# Editing a minibinder against GreB

The target is the bacterial transcription elongation factor GreB.

Target sequence: MSQEAPEPPDDTPEDEEAGEQAPFRRYLTRAGAERMHRELLQLLNEARPKVTAEVSAAAAQGDRSENAEYIYGKKRLREIDRRIRFLSKRLDTATIVTPSEQGDRSKVYFGATVTLEDEGGIRSTYQIVGSDEIDASGGRISVESPMGRALLRKALGDTVEVRRPRGEIELTLVDIRYD

Starting minibinder: DSILMDDIIDNVAVVIKEFEGEEKEEFEKGYKALKKLFKYAKEGKLSEISKEEAEKAYEVARKMLKEASYFASEGQLRDYQNLVDRLYEEAKSN

Folding the sequences together gives this model.
Amino acid sequence: MSQEAPEPPDDTPEDEEAGEQAPFRRYLTRAGAERMHRELLQLLNEARPKVTAEVSAAAAQGDRSENAEYIYGKKRLREIDRRIRFLSKRLDTATIVTPSEQGDRSKVYFGATVTLEDEGGIRSTYQIVGSDEIDASGGRISVESPMGRALLRKALGDTVEVRRPRGEIELTLVDIRYD
Amino acid sequence: DSILMDDIIDNVAVVIKEFEGEEKEEFEKGYKALKKLFKYAKEGKLSEISKEEAEKAYEVARKMLKEASYFASEGQLRDYQNLVDRLYEEAKSN
């Protein structure tokens, strides 16, 4: 009986004293959840059917073990199925945060869009999001990152120190938005 | 893991933008090698990448991911680095 990995152990971490509890583990912004849902639908309705058809066509060739299209297609199908399971579970268990519904807009909370200014006056804009929805090039940073954690509960005019590749810099919070 | 590879590519590209001049140009060469490494990994062709390209990919990924802590969590960076380490060792052992 050759099985895949055994059933995962129940490994709830003991982390009540790891600073603030990780209350953000299940959080997704509404926009992030919508992006994940669109990806899930694209996988279910387009990618998986296409790859399934390609695997079936390759299998009909009669030399499966030497058919690169068959071997690659089976690998791709497993990757698609793994992604579908991940997205389905993440969306099913997520706590959705809609930033525009934030009541206290005077401080930084999950989902806030912030603008930070360095000592040279250069401004950068980031949104604080869940770790599964970050987009480094689009300015979405993890709430669990050092910068994300440092920004939580800050107000306009507050400063944070952040380690960047070129050294530590001090950033001033100059705008908070909830879009 | 194709999604982790995409995340790594995005993270590395963002960090490289913070450098300038000849240093940035060298990191961009490593970035191209990293994209090639991941393409070959996805296609099951890791034995076809040269050791020099695998080393360039590895070095840029290690350095840039270490510096990405200002926007990514420690757990994410560990997962990214573990994947890069595994693919590099596989490529090196051809």

Every structure and every change in binding described here is a computational prediction, not an experimental observation.

## E18L

Problem: Binder E18, in helix 1, forms a salt bridge with target R164 and rests against P165. Does predicted binding get better or worse with E18L?

Solution: Worse, most likely. The mutant has no reliable bound structure, so its contacts are unknown. Leucine cannot pair with arginine's charge, which may explain the loss. The starting design remains the template, the best design so far and the base for the next edit.

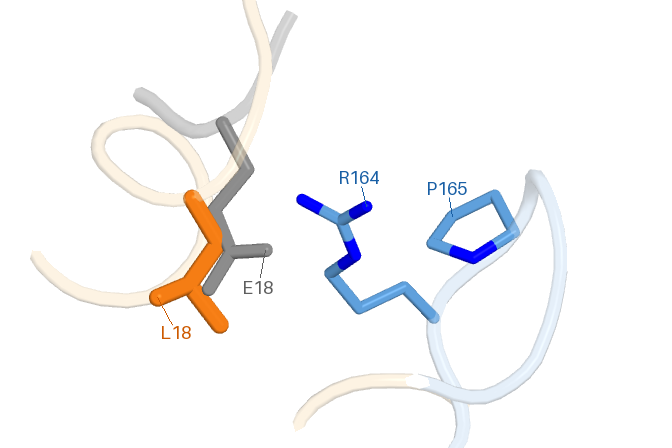
E18L beside target R164 and P165, with the old side chain in gray, the new one in orange and target residues in blue. These views use one predicted model apiece and draw its polar contacts as dashes; a bond that most other predictions lack is treated as absent in the text.

## Y70A

Problem: Binder Y70, in helix 3, lies against target V162, R164 and P165. What does Y70A do to target engagement?

Solution: Engagement is predicted to weaken, and the template stays. The binder cannot be placed with confidence, but alanine is probably too small to cover the surface beneath the ring.

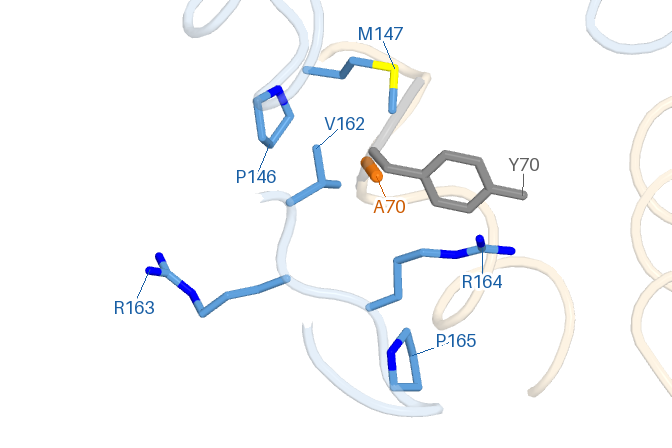
Y70A with target M147, V162, R164 and P165.

## S73N

Problem: S73 sits in a binder loop and touches target E144. After S73N, how well does this binder bind?

Solution: Less well than before, by prediction, so serine stays. No dependable arrangement of the complex emerges to show why. The larger asparagine may fit poorly here.

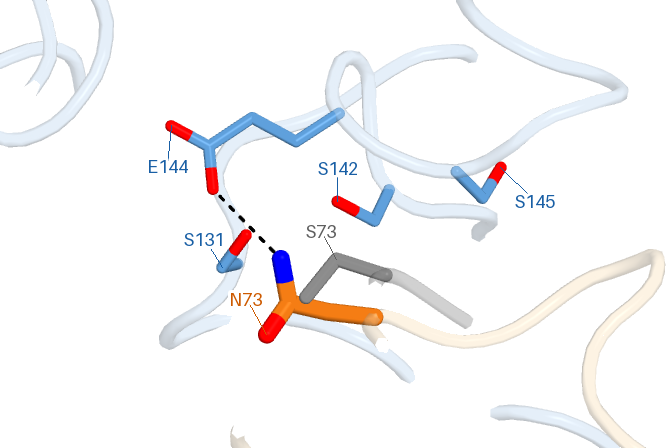
S73N near target S131, S142, E144 and S145.

## E67I

Problem: Binder E67, in helix 3, makes a salt bridge with target R163 and contacts P165. Is the binder improved by E67I?

Solution: It appears not; predicted binding worsens and the edit is dropped. The modelled complex is too uncertain to read. As with E18L, removing an acid beside the target's arginine-rich stretch is a plausible cause.

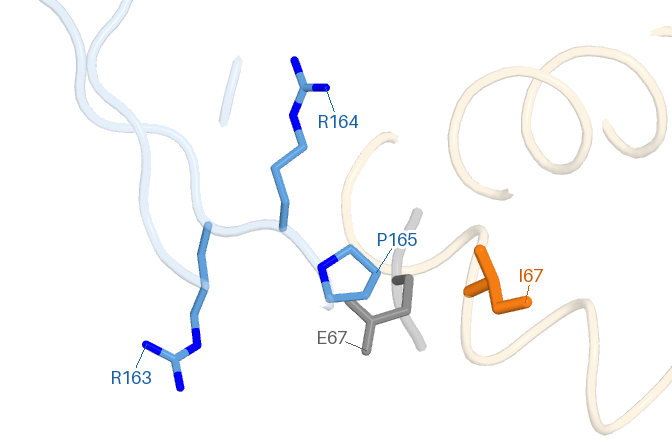
E67I next to target R163, R164 and P165.

## I3Y

Problem: Binder I3, in helix 1, leans on R83 in a target helix. Does binding get worse or better with I3Y?

Solution: Far better, the prediction says, and this mutant becomes the template. Y3 still contacts target R83, so the partner alone does not explain the gain. A flat aromatic ring may suit arginine's broad, positively charged end better than a branched aliphatic group does.

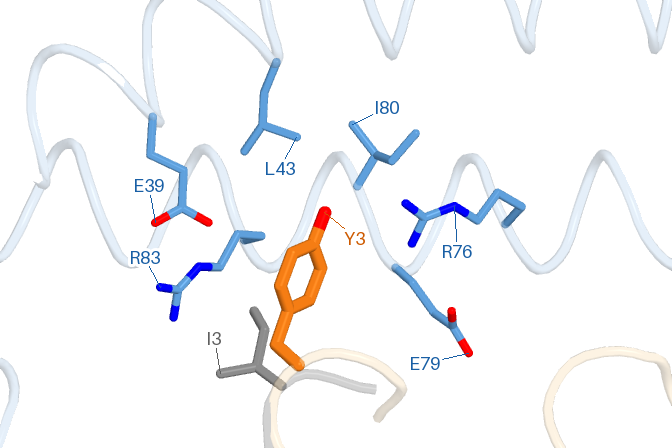
I3Y among target E39, L43, R76, E79, I80 and R83.

## A72I

Problem: Binder A72, in a loop, only grazes target I134, S142, S145 and P146. What consequence would you predict for A72I?

Solution: Stronger engagement is expected, and the template now carries I3Y/A72I. I72 brushes the same residues just as lightly, so the contacts offer no explanation. Its branched side chain might steady the binder's loop.

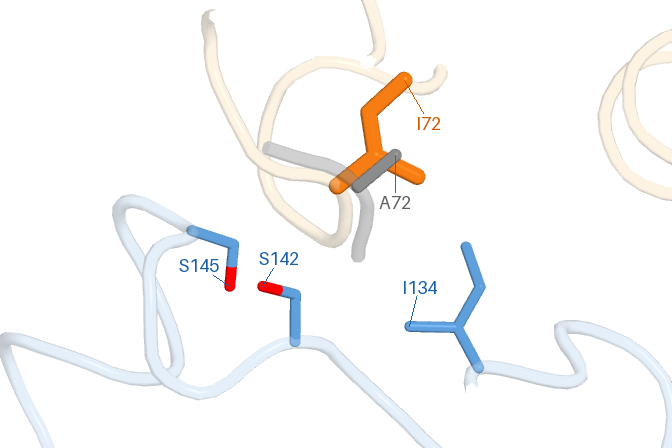
A72I alongside target I134, S142 and S145.

## S2T

Problem: Binder S2, in helix 1, hydrogen bonds through its backbone to target E79. How well does the binder bind after S2T?

Solution: Predicted binding is about as good as before, and the template is unchanged. T2 also hydrogen bonds to target E79, suggesting that either small, neutral, polar residue serves.

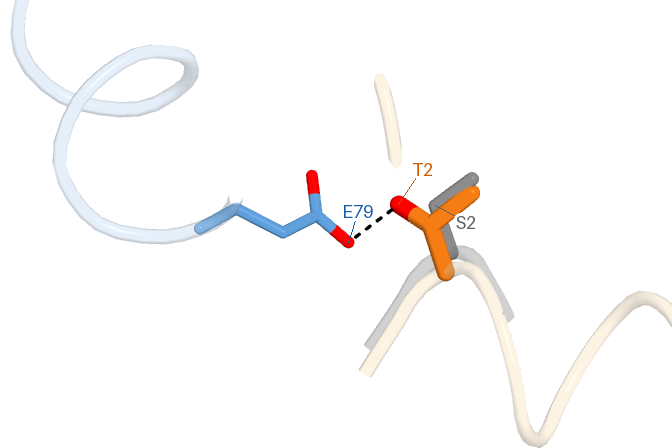
S2T beside target E79.

## A41G

Problem: Binder A41, in helix 2, makes only glancing contact with target K75. Does A41G improve the binder?

Solution: Apparently not; computed binding hardly changes, and alanine stays. G41 has no persistent contact with the target, so the missing methyl group probably contributes little.

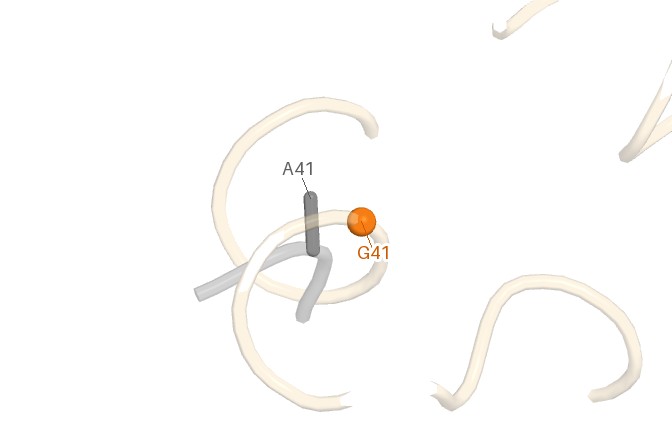
A41G, with no target residue near enough to be drawn.

## S2D

Problem: The template still has S2, with its backbone hydrogen bond to target E79. Is binding better or worse with S2D?

Solution: Worse, according to the prediction, so the edit is set aside. D2 keeps the backbone bond but brings a negative charge close to target E79. Repulsion is the likely cost, consistent with neutral threonine being tolerated. Distant contacts shift too: binder Y70 leaves target R164, touches P146 and hydrogen bonds to the backbone of E161.

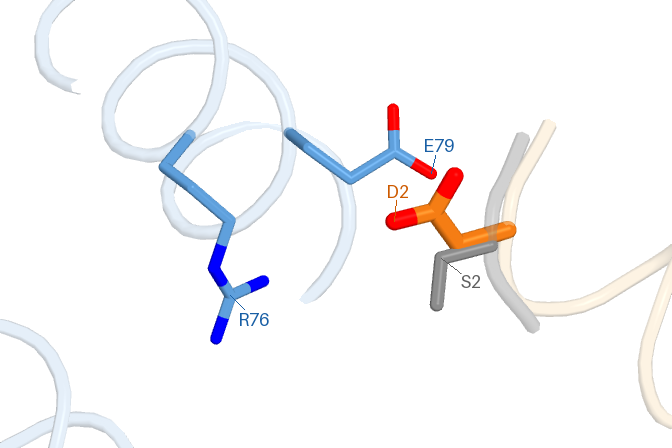
S2D near target R76 and E79.

## Y70F

Problem: In the current template, binder Y70 nestles against target M147, V162 and R164, and its backbone hydrogen bonds to that of M147. How does Y70F, which removes only the hydroxyl, affect engagement?

Solution: Modelled engagement weakens, so tyrosine stays. F70 keeps the backbone bond and still touches target V162 and R164, but it lies against P146 instead of M147. Elsewhere, binder V14 loses target S137. The hydroxyl has no evident bonding partner on the target, though it may help position the ring.

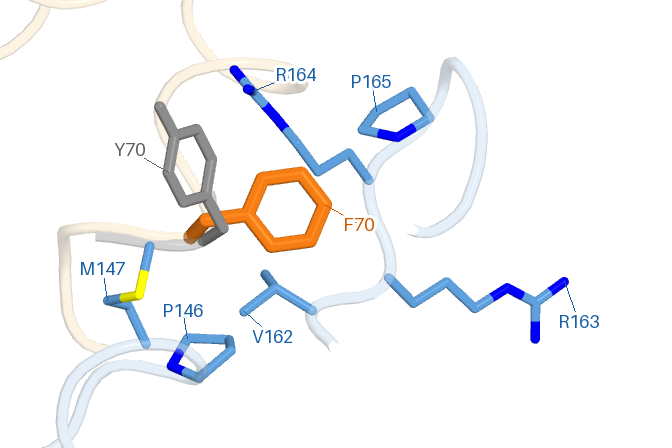
Y70F with target P146, M147, V162 and R164.

## F19E

Problem: F19, in a binder loop, rests on target R166. After F19E, how well does the binder hold on?

Solution: Far less well, by prediction, and the template keeps F19. E19 touches target P165 instead and forms no salt bridge with R166. The likely loss is an aromatic face against the arginine. A nearby positive charge does not guarantee that an acid will help.

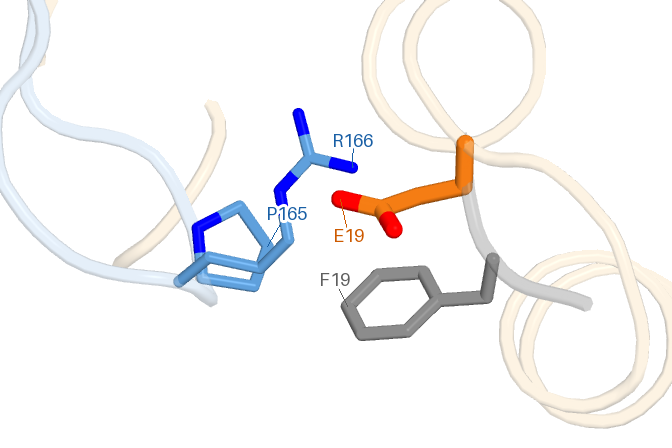
F19E beside target P165 and R166.

## Y70G

Problem: Binder Y70 covers target M147, V162 and R164. Is the binder improved by Y70G, which removes the side chain altogether?

Solution: It appears not; predicted binding falls sharply, and the template stands. G70 retains the backbone bond to target M147 and adds one to S145, but the ring's packing is gone. Backbone bonds seem unable to replace it, and flexible glycine may also loosen helix 3.

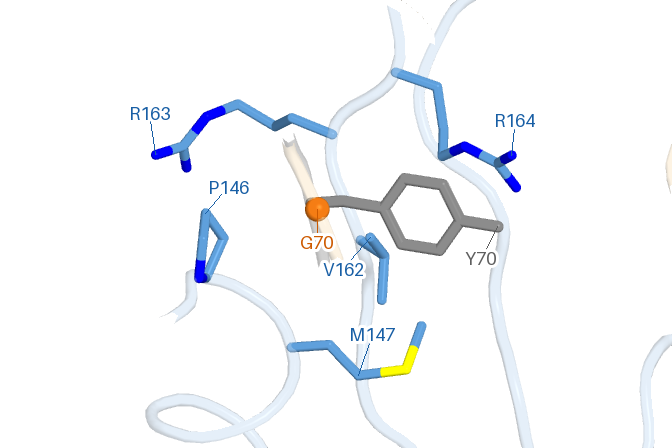
Y70G near target P146, M147, V162, R163 and R164.

## Y3Q

Problem: In this template, binder Y3 lies against target E79 and R83. Can you tell whether binding to the target weakens or strengthens with Y3Q?

Solution: It is predicted to weaken, so Y3 is retained. Q3 reaches target R83 but no longer rests on E79. Since isoleucine and glutamine both touch R83 and both trail tyrosine, the broad ring probably matters more than simply reaching the arginine.

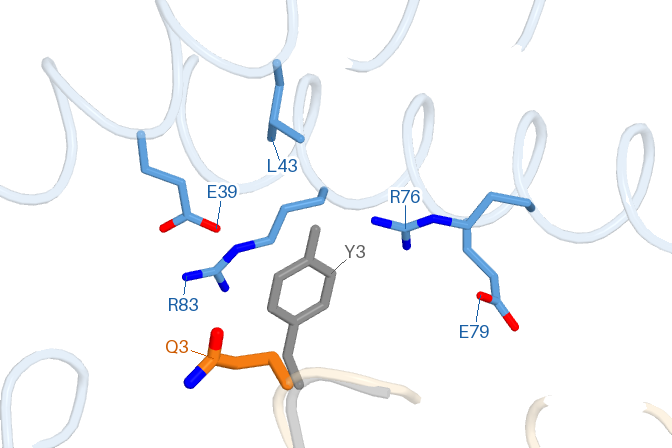
Y3Q among target E39, L43, R76, E79 and R83.

## F71L

Problem: Binder F71, in helix 3, contacts target A136 and I141 and shares a backbone hydrogen bond with S142. What does F71L mean for target engagement?

Solution: Engagement is predicted to strengthen, and the template becomes I3Y/F71L/A72I. L71 keeps target I141 and trades the A136 contact and S142 bond for packing against Y126 and M147. The smaller, more flexible leucine may settle into this hydrophobic patch more easily than a rigid ring.

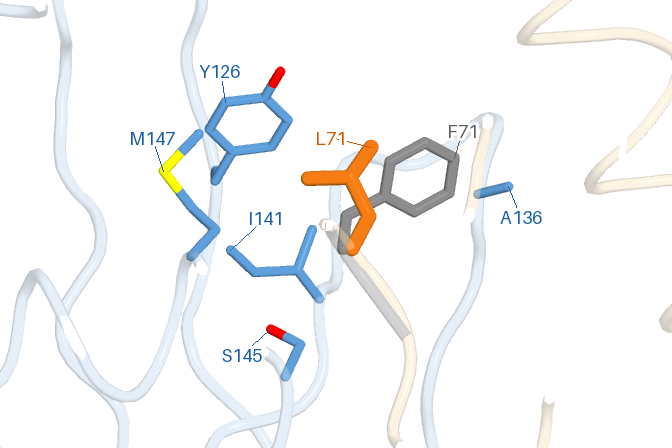
F71L with target Y126, A136, I141, S145 and M147.

## E43L

Problem: Binder E43, in helix 2, just brushes target Y72. How well does the binder bind after E43L?

Solution: About as well as before, in the computed result, so the template holds. L43 stays at the fringe of target Y72, probably too loosely engaged for a hydrophobic side chain to pay off.

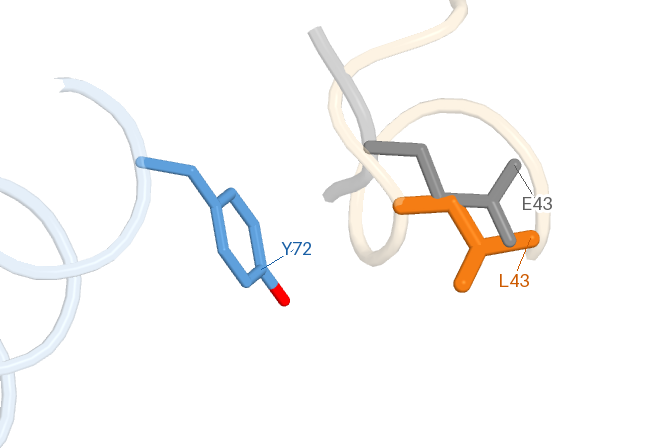
E43L near target Y72.

## K66E

Problem: Binder K66, in helix 3, has only a faint contact with target P165. Does the charge reversal K66E improve the binder?

Solution: Seemingly not; predicted binding is much the same, and lysine stays. E66 also skims target P165 and makes no salt bridge with the neighbouring arginines, which may be why its charge matters little.

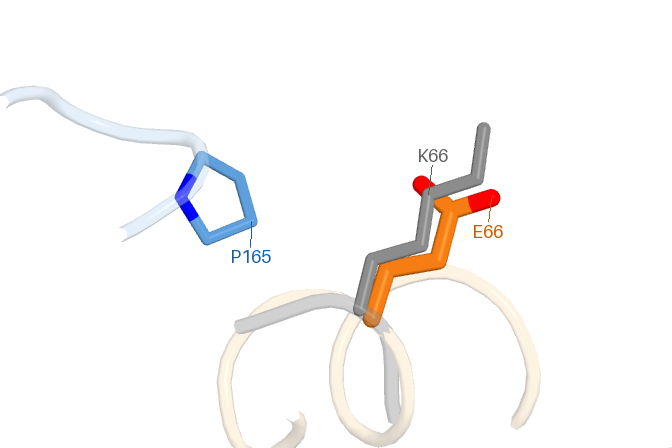
K66E beside target P165.

## K42Y

Problem: Binder K42, in helix 2, scarcely reaches target Y72. Does binding get worse or better with K42Y?

Solution: Most likely neither; the prediction is about level, and the edit is not carried forward. Y42 does settle against target Y72 and R76, and it hydrogen bonds to R76. The contacts do not explain why these additions bring no gain.

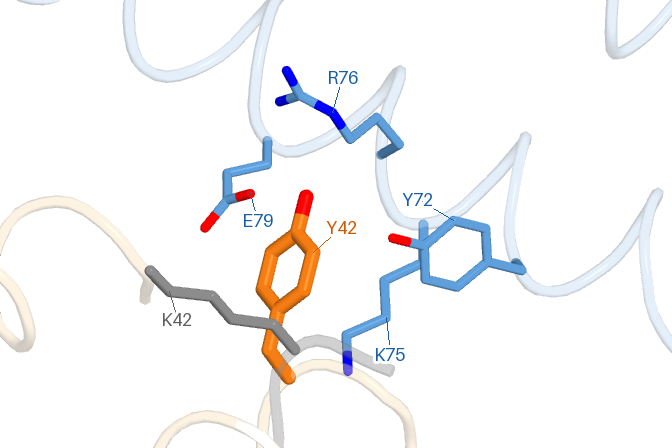
K42Y with target Y72, K75, R76 and E79.

## E43D

Problem: Binder E43 lightly touches target Y72. What happens to engagement with E43D, which keeps the charge on a shorter side chain?

Solution: Essentially no change is predicted, and the template stays. D43 has the same marginal contact with target Y72. Together with E43L, this suggests that the position contributes little to the interface.

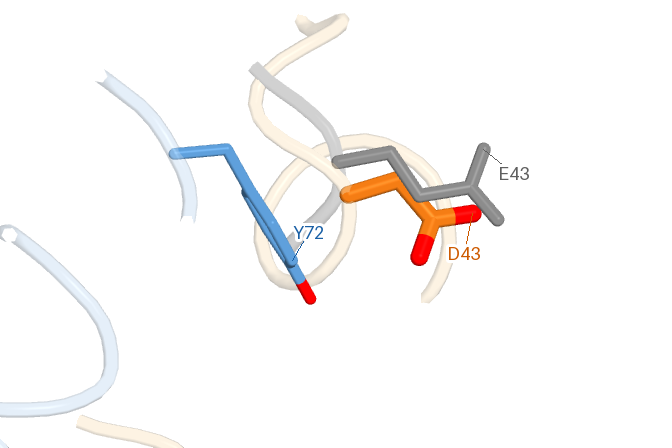
E43D near target Y72.

## The resulting design

The best design overall is I3Y/F71L/A72I. It is predicted to bind far better than the starting minibinder, and its interface is modelled with confidence.

Final sequence: DSYLMDDIIDNVAVVIKEFEGEEKEEFEKGYKALKKLFKYAKEGKLSEISKEEAEKAYEVARKMLKEASYLISEGQLRDYQNLVDRLYEEAKSN

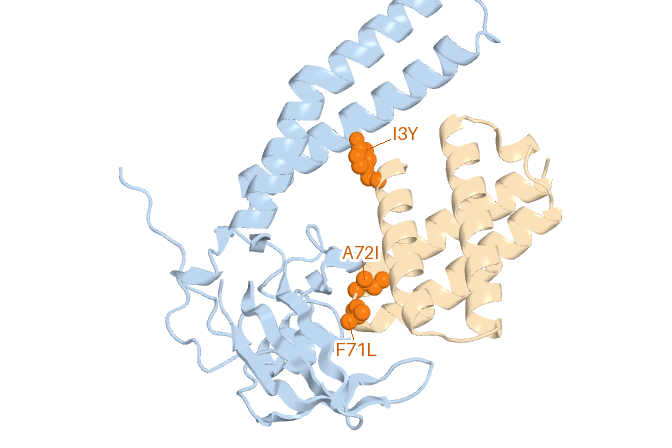
The whole complex, with GreB in pale blue, the binder in pale orange and the I3Y/F71L/A72I side chains as orange spheres.

## What GreB wants from a binder

The predictions favor an interface centred on binder positions 70 and 71. Position 70 prefers tyrosine, lying against target M147, V162 and R164; alanine, glycine and even phenylalanine fall short. Position 71 does better with leucine than phenylalanine against target Y126, I141 and M147. In the adjoining binder loop, isoleucine is favored over alanine at 72 and serine over asparagine at 73, for reasons the contacts leave open.

The predictions also favor aromatic rings against target arginines, with binder Y3 on R83 and binder F19 on R166. Glutamate is preferred to the hydrophobic replacements tried at binder positions 18 and 67, and both glutamates form salt bridges with target R166 in the final model. Binder V14 and Q76 also contact the target, but no mutant tests them.

The edits to avoid are those that remove these rings or salt bridges, or that put an acid at binder position 2 beside target E79, where serine or threonine serves. The edits tried at binder positions 41, 42, 43 and 66, on the margins of the interface, leave predicted binding about where it is.